An aspartate flanked by aromatic and aliphatic side chains is the most distinctive residue of this site on a methyltransferase type 11 domain-containing protein. It belongs to a helical patch near the start of the chain, next to loops and strands that bear several polar and basic residues.

The target sequence is: MTLQEQFGQIDVYLFDQILRGNISPGMRVVDAGCGGGRNIQYLLREGYQVFGVDVSAEAVAAVRKMASELAPGLSAENFQVARVEAMPFTDEFADVVVCHSVLHFAQDEAQLEAMVRELWRVLRPGGMLFCRLASTIGAVPGMAFEPRGGRRFRMSHGVEWLLVDEALLMELTRTLGGELVDPLKTTVVQRQRCMTTWVLKKKAQQGEERTFVSSGMPALRP

The starting design is a 66-residue minibinder: MVKEVKKMLDNAESHDEIEDIMRYEMDFPQEVIDELMKELRKGNRVALDAAYTLFKWDYGVSSDDQ

Backbone model:
Amino acid sequence: MTLQEQFGQIDVYLFDQILRGNISPGMRVVDAGCGGGRNIQYLLREGYQVFGVDVSAEAVAAVRKMASELAPGLSAENFQVARVEAMPFTDEFADVVVCHSVLHFAQDEAQLEAMVRELWRVLRPGGMLFCRLASTIGAVPGMAFEPRGGRRFRMSHGVEWLLVDEALLMELTRTLGGELVDPLKTTVVQRQRCMTTWVLKKKAQQGEERTFVSSGMPALRP
Amino acid sequence: MVKEVKKMLDNAESHDEIEDIMRYEMDFPQEVIDELMKELRKGNRVALDAAYTLFKWDYGVSSDDQ
């Protein structure tokens, strides 16, 4: 097996979390907006309990085929056609939720918040949410971000995306009650787009069995 | 920039140079660099193709733009 066959096309910052031991084999991983399985192939090969949703029936069929070949013990029903803001999983289902290159397709902040809250609902206490999304963070003069009103921009390749800034991501982190695993990391891609890696940990509920709470713990509304 | 990085990797003459390309030109996390360099130090130059593939998907040929 070549290294390219082993790694596939996994996002390098997701792979970093795996190599650091924050994501381990045997964990239940939901890929929300999984596409053709860029971030799923490695997980299937390495024995993760992988689940995925995408709005494209073609994408889901491709991932089901990939799963049948790489992890034949997994059910095809682990991969379903669904929208990220309405996923077919119970509360606190997953150890890890991945949402890579999806959130900037939100039409407005209300849809963005709905998507993010659904990702959070599916994530167990103590779990990790891994996101990567387009942003205005790190933008330099001359980048072709044409404002279209609010947080929407026409990108150089003609599509409109919703671009977050640091203030919005920090506010979402706060309102979810999450903690950043790493500082926000932004990659400026060919002066065309800024891609921000946003990695959160959901607070463990072990403190619920004690009658006192440290005054330093955030008080957050789910 | 993706093509320029490919050329730099193809023309690199030492493991130190390759590691510096991964760190400073490709902006890879250190743990990813270490994993790829384990294979290169064994003489497995397929690790360069793997490094370029990981970089290409992240920085140059993004599926999100397609």
């Amino acid at each position: 097996m070549t290294l390219q066959e082993q790694f596939g096309q996994i996002d390098v910052y997701l792979f970093d979390q795996i190599l650091r031991g924050n994501i381990s084999p045997g964990m239940r991983v939901v890929d929300a907006g999984c596409g053709g399985g860029r971030n799923i192939q490695y997980l299937l090969r390495e024995g993760y309990q992988v689940f995925g949703v995408d709005v494209s029936a073609e994408a889901v069929a491709a991932v089901r085929k990939m799963a049948s070949e790489l992890a034949p013990g997994l059910s095809a029903e682990n991969f379903q056609v669904a929208r990220v803001e309405a996923m077919p999983f119970t509360d606190e289902f997953a150890d890890v939720v991945v949402c890579h290159s999806v959130l900037h397709f939100a039409q407005d902040e209300a849809q963005l918040e709905a998507m993010v809250r659904e990702l959070w609902r599916v994530l167990r206490p103590g779990g990790m949410l891994f996101c990567r999304l387009a942003s205005t963070i790190g933008a330099v003069p001359g980048m072709a971000f044409e404002p279209r009103g609010g947080r929407r921009f026409r990108m150089s390749h003609g599509v409109e995306w919703l671009l977050v800034d640091e203030a919005l991501l920090m506010e979402l982190t706060r309102t979810l009650g999450g903690e950043l695993v790493d500082p926000l990391k932004t990659t400026v891609v060919q002066r065309q787009r800024c891609m921000t890696t946003w990695v959160l940990k959901k607070k463990a509920q072990q403190g619920e069995e004690r009658t006192f709470v440290s005054s330093g713990m955030p008080a957050l509304r789910p | 920039m993706v093509k320029e990085v490919k050329k730099m990797l193809d023309n690199a003459e030492s493991h130190d140079e390759i590691e510096d390309i991964m760190r400073y030109e490709m902006d890879f996390p250190q743990e990813v660099i270490d994993e790829l360099m384990k294979e290169l130090r064994k003489g497995n130059r397929v690790a360069l193709d793997a490094a370029y593939t990981l970089f290409k998907w992240d920085y140059g040929v993004s599926s999100d733009d397609q």

All structures and binding effects described here come from a computer model's assessment of the interface, and none has been measured.

That aspartate is the target's D16, and its neighbours include V12, Y13, F15 and L19. The binder covers this patch with helix 3 and the loop leading into it, while helix 4 runs from the target's L3 and Q4 toward its strands.

Q: What happens when the starting design takes V2→D in helix 1 and D58→Y in helix 4?

A: Predicted binding is reduced. In the starting design, the binder's V2 only grazes target Q190, while its D58 forms a salt bridge with target R132 and lies near the like charge of target D11. Tyrosine would remove that repulsion but also the salt bridge, which may be the greater loss. The variant cannot be placed reliably on the target, however, and neither mutation is tested alone. Both are dropped.

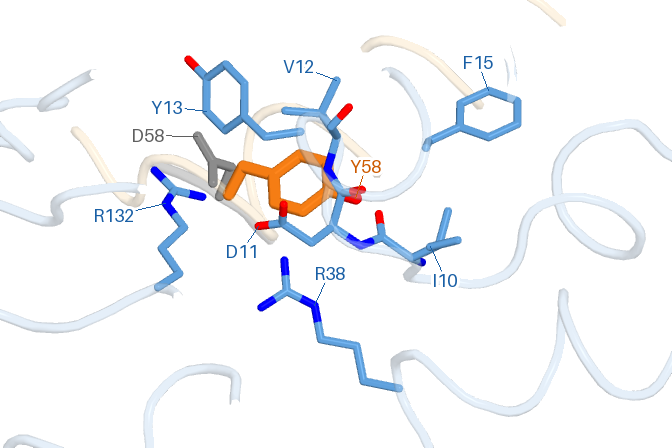
D58→Y is laid onto the earlier design's pose, with the old side chain in gray, the new one in orange, and target residues including D11, V12 and R132 in blue. Only one of the repeated predictions is pictured each time, with dashes for its possible hydrogen bonds; the description keeps to bonds found in a majority of the models.

Q: How does the starting design respond to E39→M in helix 3 together with D49→H in helix 4?

A: The pair is computed to be strongly unfavorable. Originally the binder's E39 rests against target L3, and its D49 makes a backbone hydrogen bond with target Q4. Methionine might seem a natural partner for leucine, but the variant has no dependable bound structure in which to check this. Either mutation could be disturbing this end of the interface, and neither is kept.

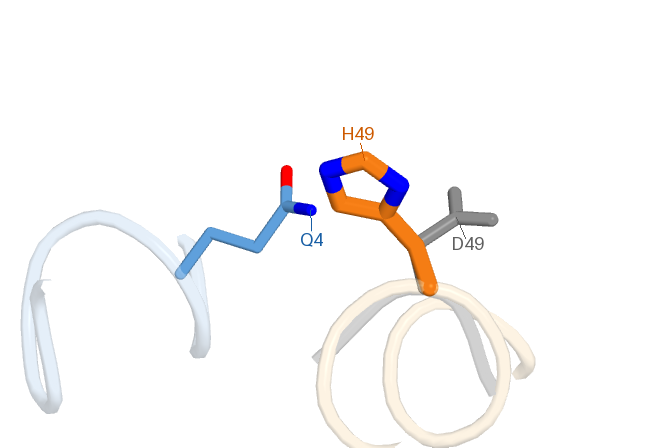
D49→H is shown beside target Q4, with the variant laid onto the earlier design's pose.

Q: What does S62→D do in the binder's C-terminal tail?

A: It leaves predicted binding essentially unchanged. Neither serine nor aspartate holds a lasting contact with the target, so the added charge apparently has little to act on. The starting design is still the best design so far.

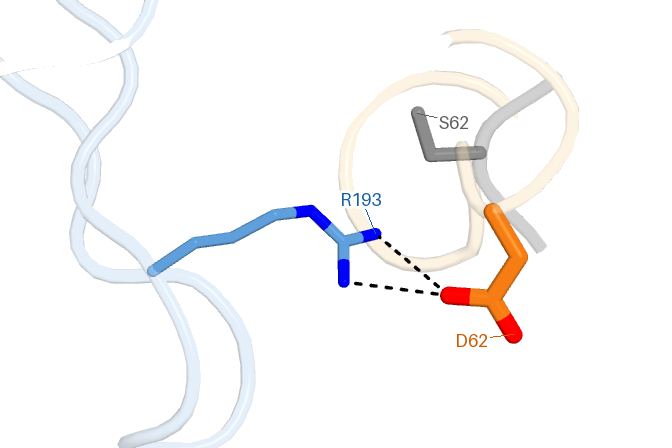
S62→D is shown with target R193.

Q: What comes of combining P29→T, in the loop before helix 3, with D49→L in helix 4?

A: Predicted binding is greatly reduced. The binder's P29 normally lies against target Y13 and D16. A proline ring both stiffens a loop and offers a nonpolar face to an aromatic neighbour, and threonine may do neither as well. Leucine meanwhile replaces the binder residue that bonds to target Q4. With the new pose uncertain and both positions changed, the cause stays open, and the starting design stands.

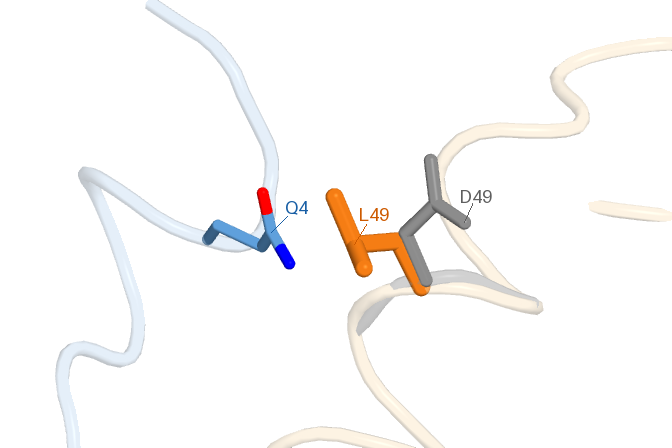
D49→L is overlaid on the earlier design's pose next to target Q4.

Q: And if P29→I in that loop is paired with L54→K in helix 4?

A: This design is also computed to be highly unfavorable, and it is set aside. Isoleucine keeps the position facing target Y13 and D16 nonpolar, but lacks proline's backbone constraint. The binder's L54 lightly brushes target F7 and I10, so lysine would bring a charge toward hydrophobic side chains. Both are plausible costs, though the model offers no trustworthy arrangement to confirm either.

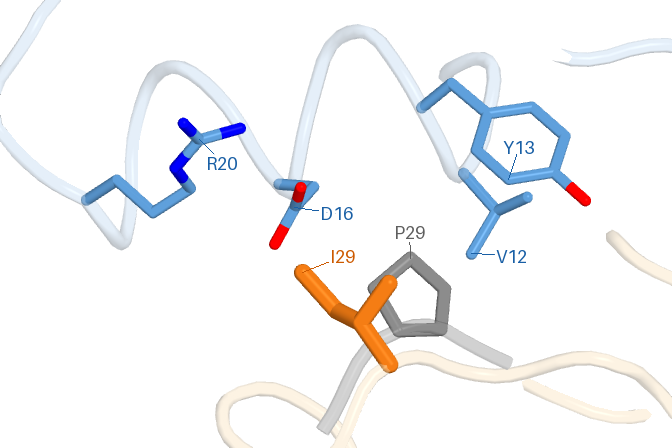
P29→I is laid onto the earlier design's pose among target V12, Y13, D16 and R20.

Q: How does W57→F in helix 4 compare with the starting design?

A: Predicted binding is about the same. Phenylalanine leans on target Q9 and R38 just as tryptophan does, which suggests that these contacts need neither the larger ring system nor its nitrogen. The mutation is not carried forward.

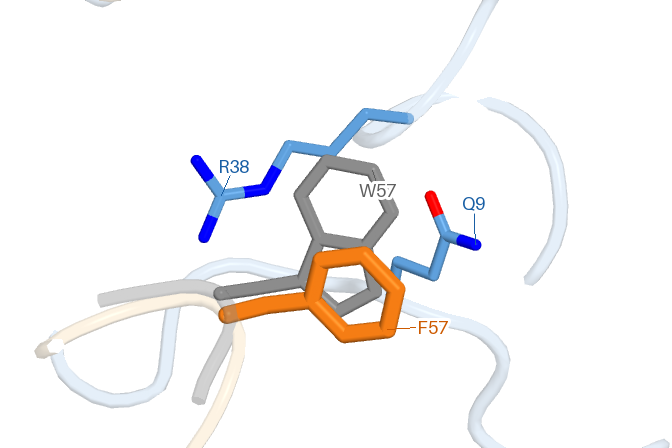
W57→F is shown with target Q9 and R38.

Q: What is the effect of N44→S, in the loop between helices 3 and 4?

A: The mutation is computed to be roughly neutral. The binder's asparagine just reaches target L3, whereas the shorter serine has no consistent partner. So faint a contact seems to cost little when it goes. The binder retains N44.

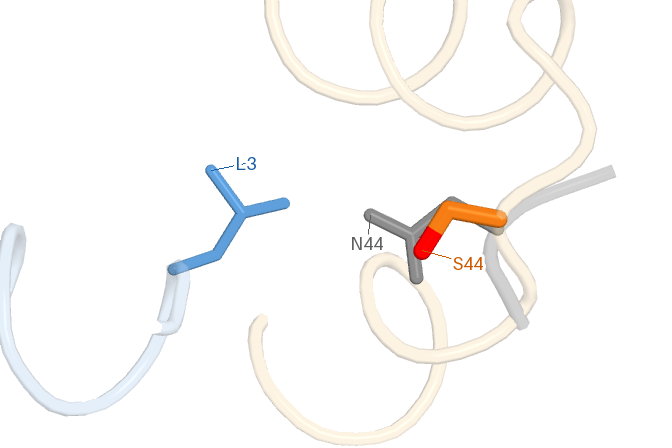
N44→S appears alongside target L3.

Q: What follows from E31→A in helix 3?

A: Predicted binding is greatly improved. The binder's glutamate lies against target L19 and R20, but also holds its negative charge close to target D16. Alanine keeps the L19 contact without the charge, and it suits a helix well. Relief of the repulsion is the likeliest explanation.

Elsewhere, the binder's P29 gains a contact with target V12 and its Y59 with target V189, while the backbone hydrogen bond from binder D49 to target Q4 disappears. This becomes the best design so far, and E31→A is carried forward.

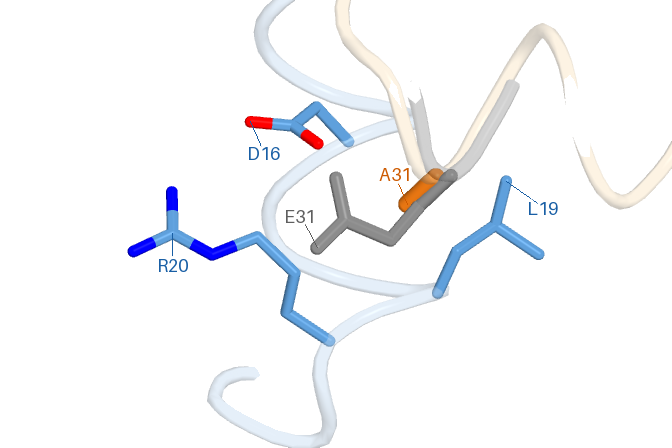
E31→A is shown with target D16, L19 and R20.

Q: With A31 in place, what do V46→D and W57→L, both in helix 4, do?

A: Together they are computed to be strongly favorable. The binder's V46 only skims target T2, L3 and Q4, whereas D46 settles against T2 and L3. Aspartate is often comfortable near the start of a helix, which may help seat this end. Further along, the binder's L57 maintains tryptophan's contact with target Q9 using less bulk.

The wider interface shifts too. Binder A31 now meets target R20, binder V32 meets target V12, and binder N44 meets target L3. In exchange, binder D27 loses a backbone hydrogen bond to target Y13, and the contacts that binder P29 and Y59 had just gained are gone. The credit cannot be divided between the mutations, and both enter the best design so far.

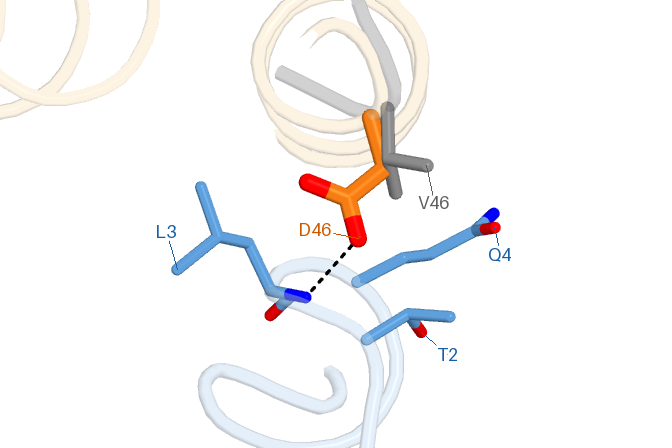
V46→D is shown with target T2, L3 and Q4.

Q: How does this design fare with A47→L and D49→R added to helix 4?

A: Its predicted binding is reduced. Leucine makes fuller contact with target L3 than alanine does, and arginine, like the aspartate before it, hardly reaches target Q4. Binder P29, A31 and L54 pick up contacts with target V12, L19 and Q9, respectively, but binder A31, V32 and A50 lose theirs with target R20, V12 and F7. The larger side chains may nudge the binder into a poorer overall fit. Neither is retained.

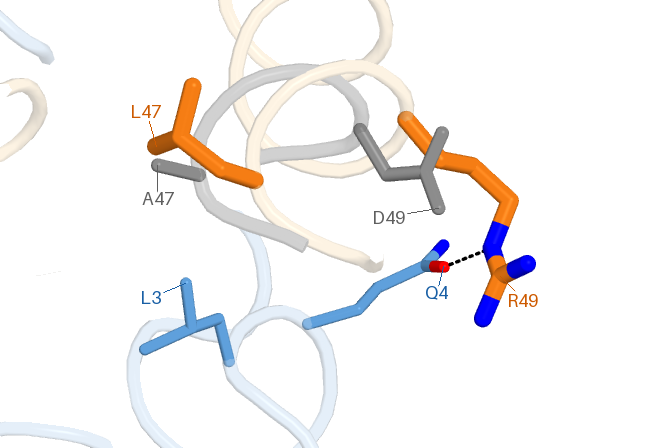
A47→L and D49→R are shown with target L3 and Q4.

Q: What does L54→M in helix 4 do to the best design so far?

A: Predicted binding is effectively unchanged. Leucine touches target I10, while the more flexible methionine reaches target F7 and F15 instead. This looks like an even trade of hydrophobic partners, and the binder keeps L54.

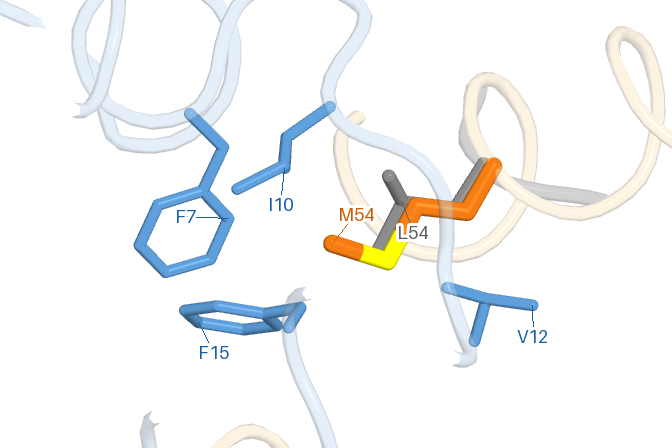
L54→M is shown among target F7, I10, V12 and F15.

Q: What about A31→S in helix 3?

A: The exchange is computed to be about neutral. Alanine rests against target R20, whereas serine hydrogen-bonds to target D16 and touches L19. The new bond brings no clear gain, perhaps because both partners must give up water to form it. Alanine and serine are both small and uncharged, which supports the idea that glutamate's charge or bulk is the burden here. A31 stays.

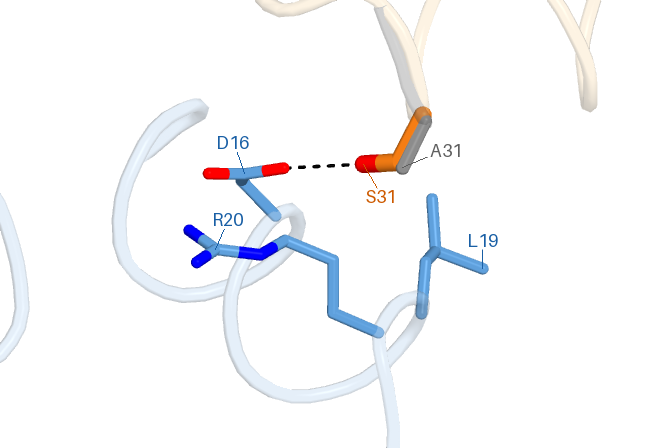
A31→S is shown with target D16, L19 and R20.

Q: How does the binder respond to L36→P in helix 3?

A: Predicted binding is sharply reduced. Proline actually sits more closely against target F7 than leucine does, so the local contact does not explain the result. Binder P29, A31 and E35 gain contacts with target V12, L19 and F7, respectively, while binder A31, V32 and N44 lose theirs with target R20, L19 and L3. Proline lacks the backbone hydrogen that a helix uses for bonding, so it probably distorts helix 3. The mutation is discarded.

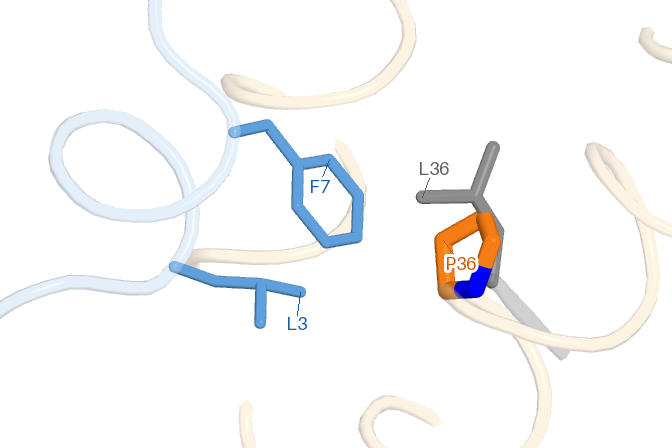
L36→P is shown with target L3 and F7.

Q: What results from V61→L and S62→D together in the tail?

A: There is no appreciable change in predicted binding. Leucine lies against target Q190 and Q192 as valine does, and aspartate gives up serine's glancing contact with Q192. The tail appears to tolerate both mutations, but neither is adopted.

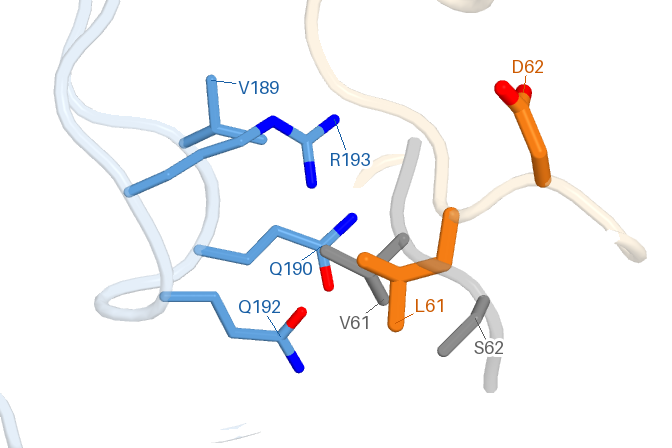
V61→L and S62→D are shown with target V189, Q190, Q192 and R193.

Q: What is the effect of Y59→M at the end of helix 4?

A: Predicted binding stays about level. Methionine loses tyrosine's contact with target T187 but preserves the backbone hydrogen bond to target Q190, and the binder's D58 gains a contact with target V12. A backbone bond need not depend on the side chain, which may explain the tolerance. Y59 remains.

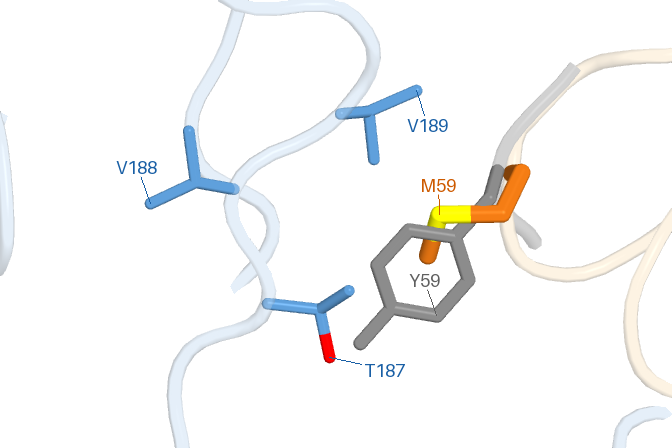
Y59→M is shown with target T187, V188 and V189.

The best design overall carries E31→A, V46→D and W57→L. Its predicted binding is greatly improved over the start, and its interface is modelled with confidence.

Its sequence is: MVKEVKKMLDNAESHDEIEDIMRYEMDFPQAVIDELMKELRKGNRDALDAAYTLFKLDYGVSSDDQ

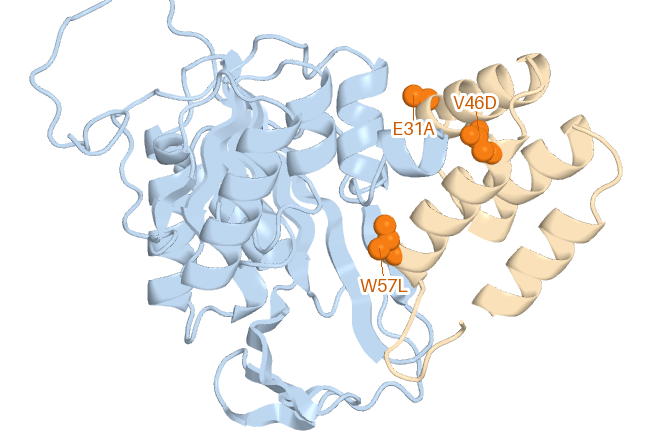
The whole final complex is shown with the target in pale blue, the binder in pale orange, and the side chains from E31→A, V46→D and W57→L as orange spheres.

For this target, the predictions favor a largely nonpolar surface over the helical patch. The binder's F28, P29 and V32 cover target V12, Y13, F15, D16 and L19, and binder position 31 does best with a small, uncharged residue such as alanine or serine. On helix 4, they favor D46 and L57 as a pair, facing target T2, L3 and Q9, with A50 against target L3 and F7 and either leucine or methionine at position 54.

Polar links complete the modelled interface, though their individual worth is untested. Binder D27 and D58 form salt bridges with target K185 and R132, binder T53 hydrogen-bonds to target Q4, and binder positions 58 to 60 make backbone hydrogen bonds with target Q190 and R193. Binder positions 44, 59, 61 and 62 accept the substitutions tried.

The predictions argue against glutamate at binder position 31, beside target D16, and against proline in the middle of helix 3. Because the evidence comes from paired mutations, they argue more tentatively against replacing the binder's P29, D49 or D58, or putting a charge at position 54, where it would face the target's hydrophobic side chains.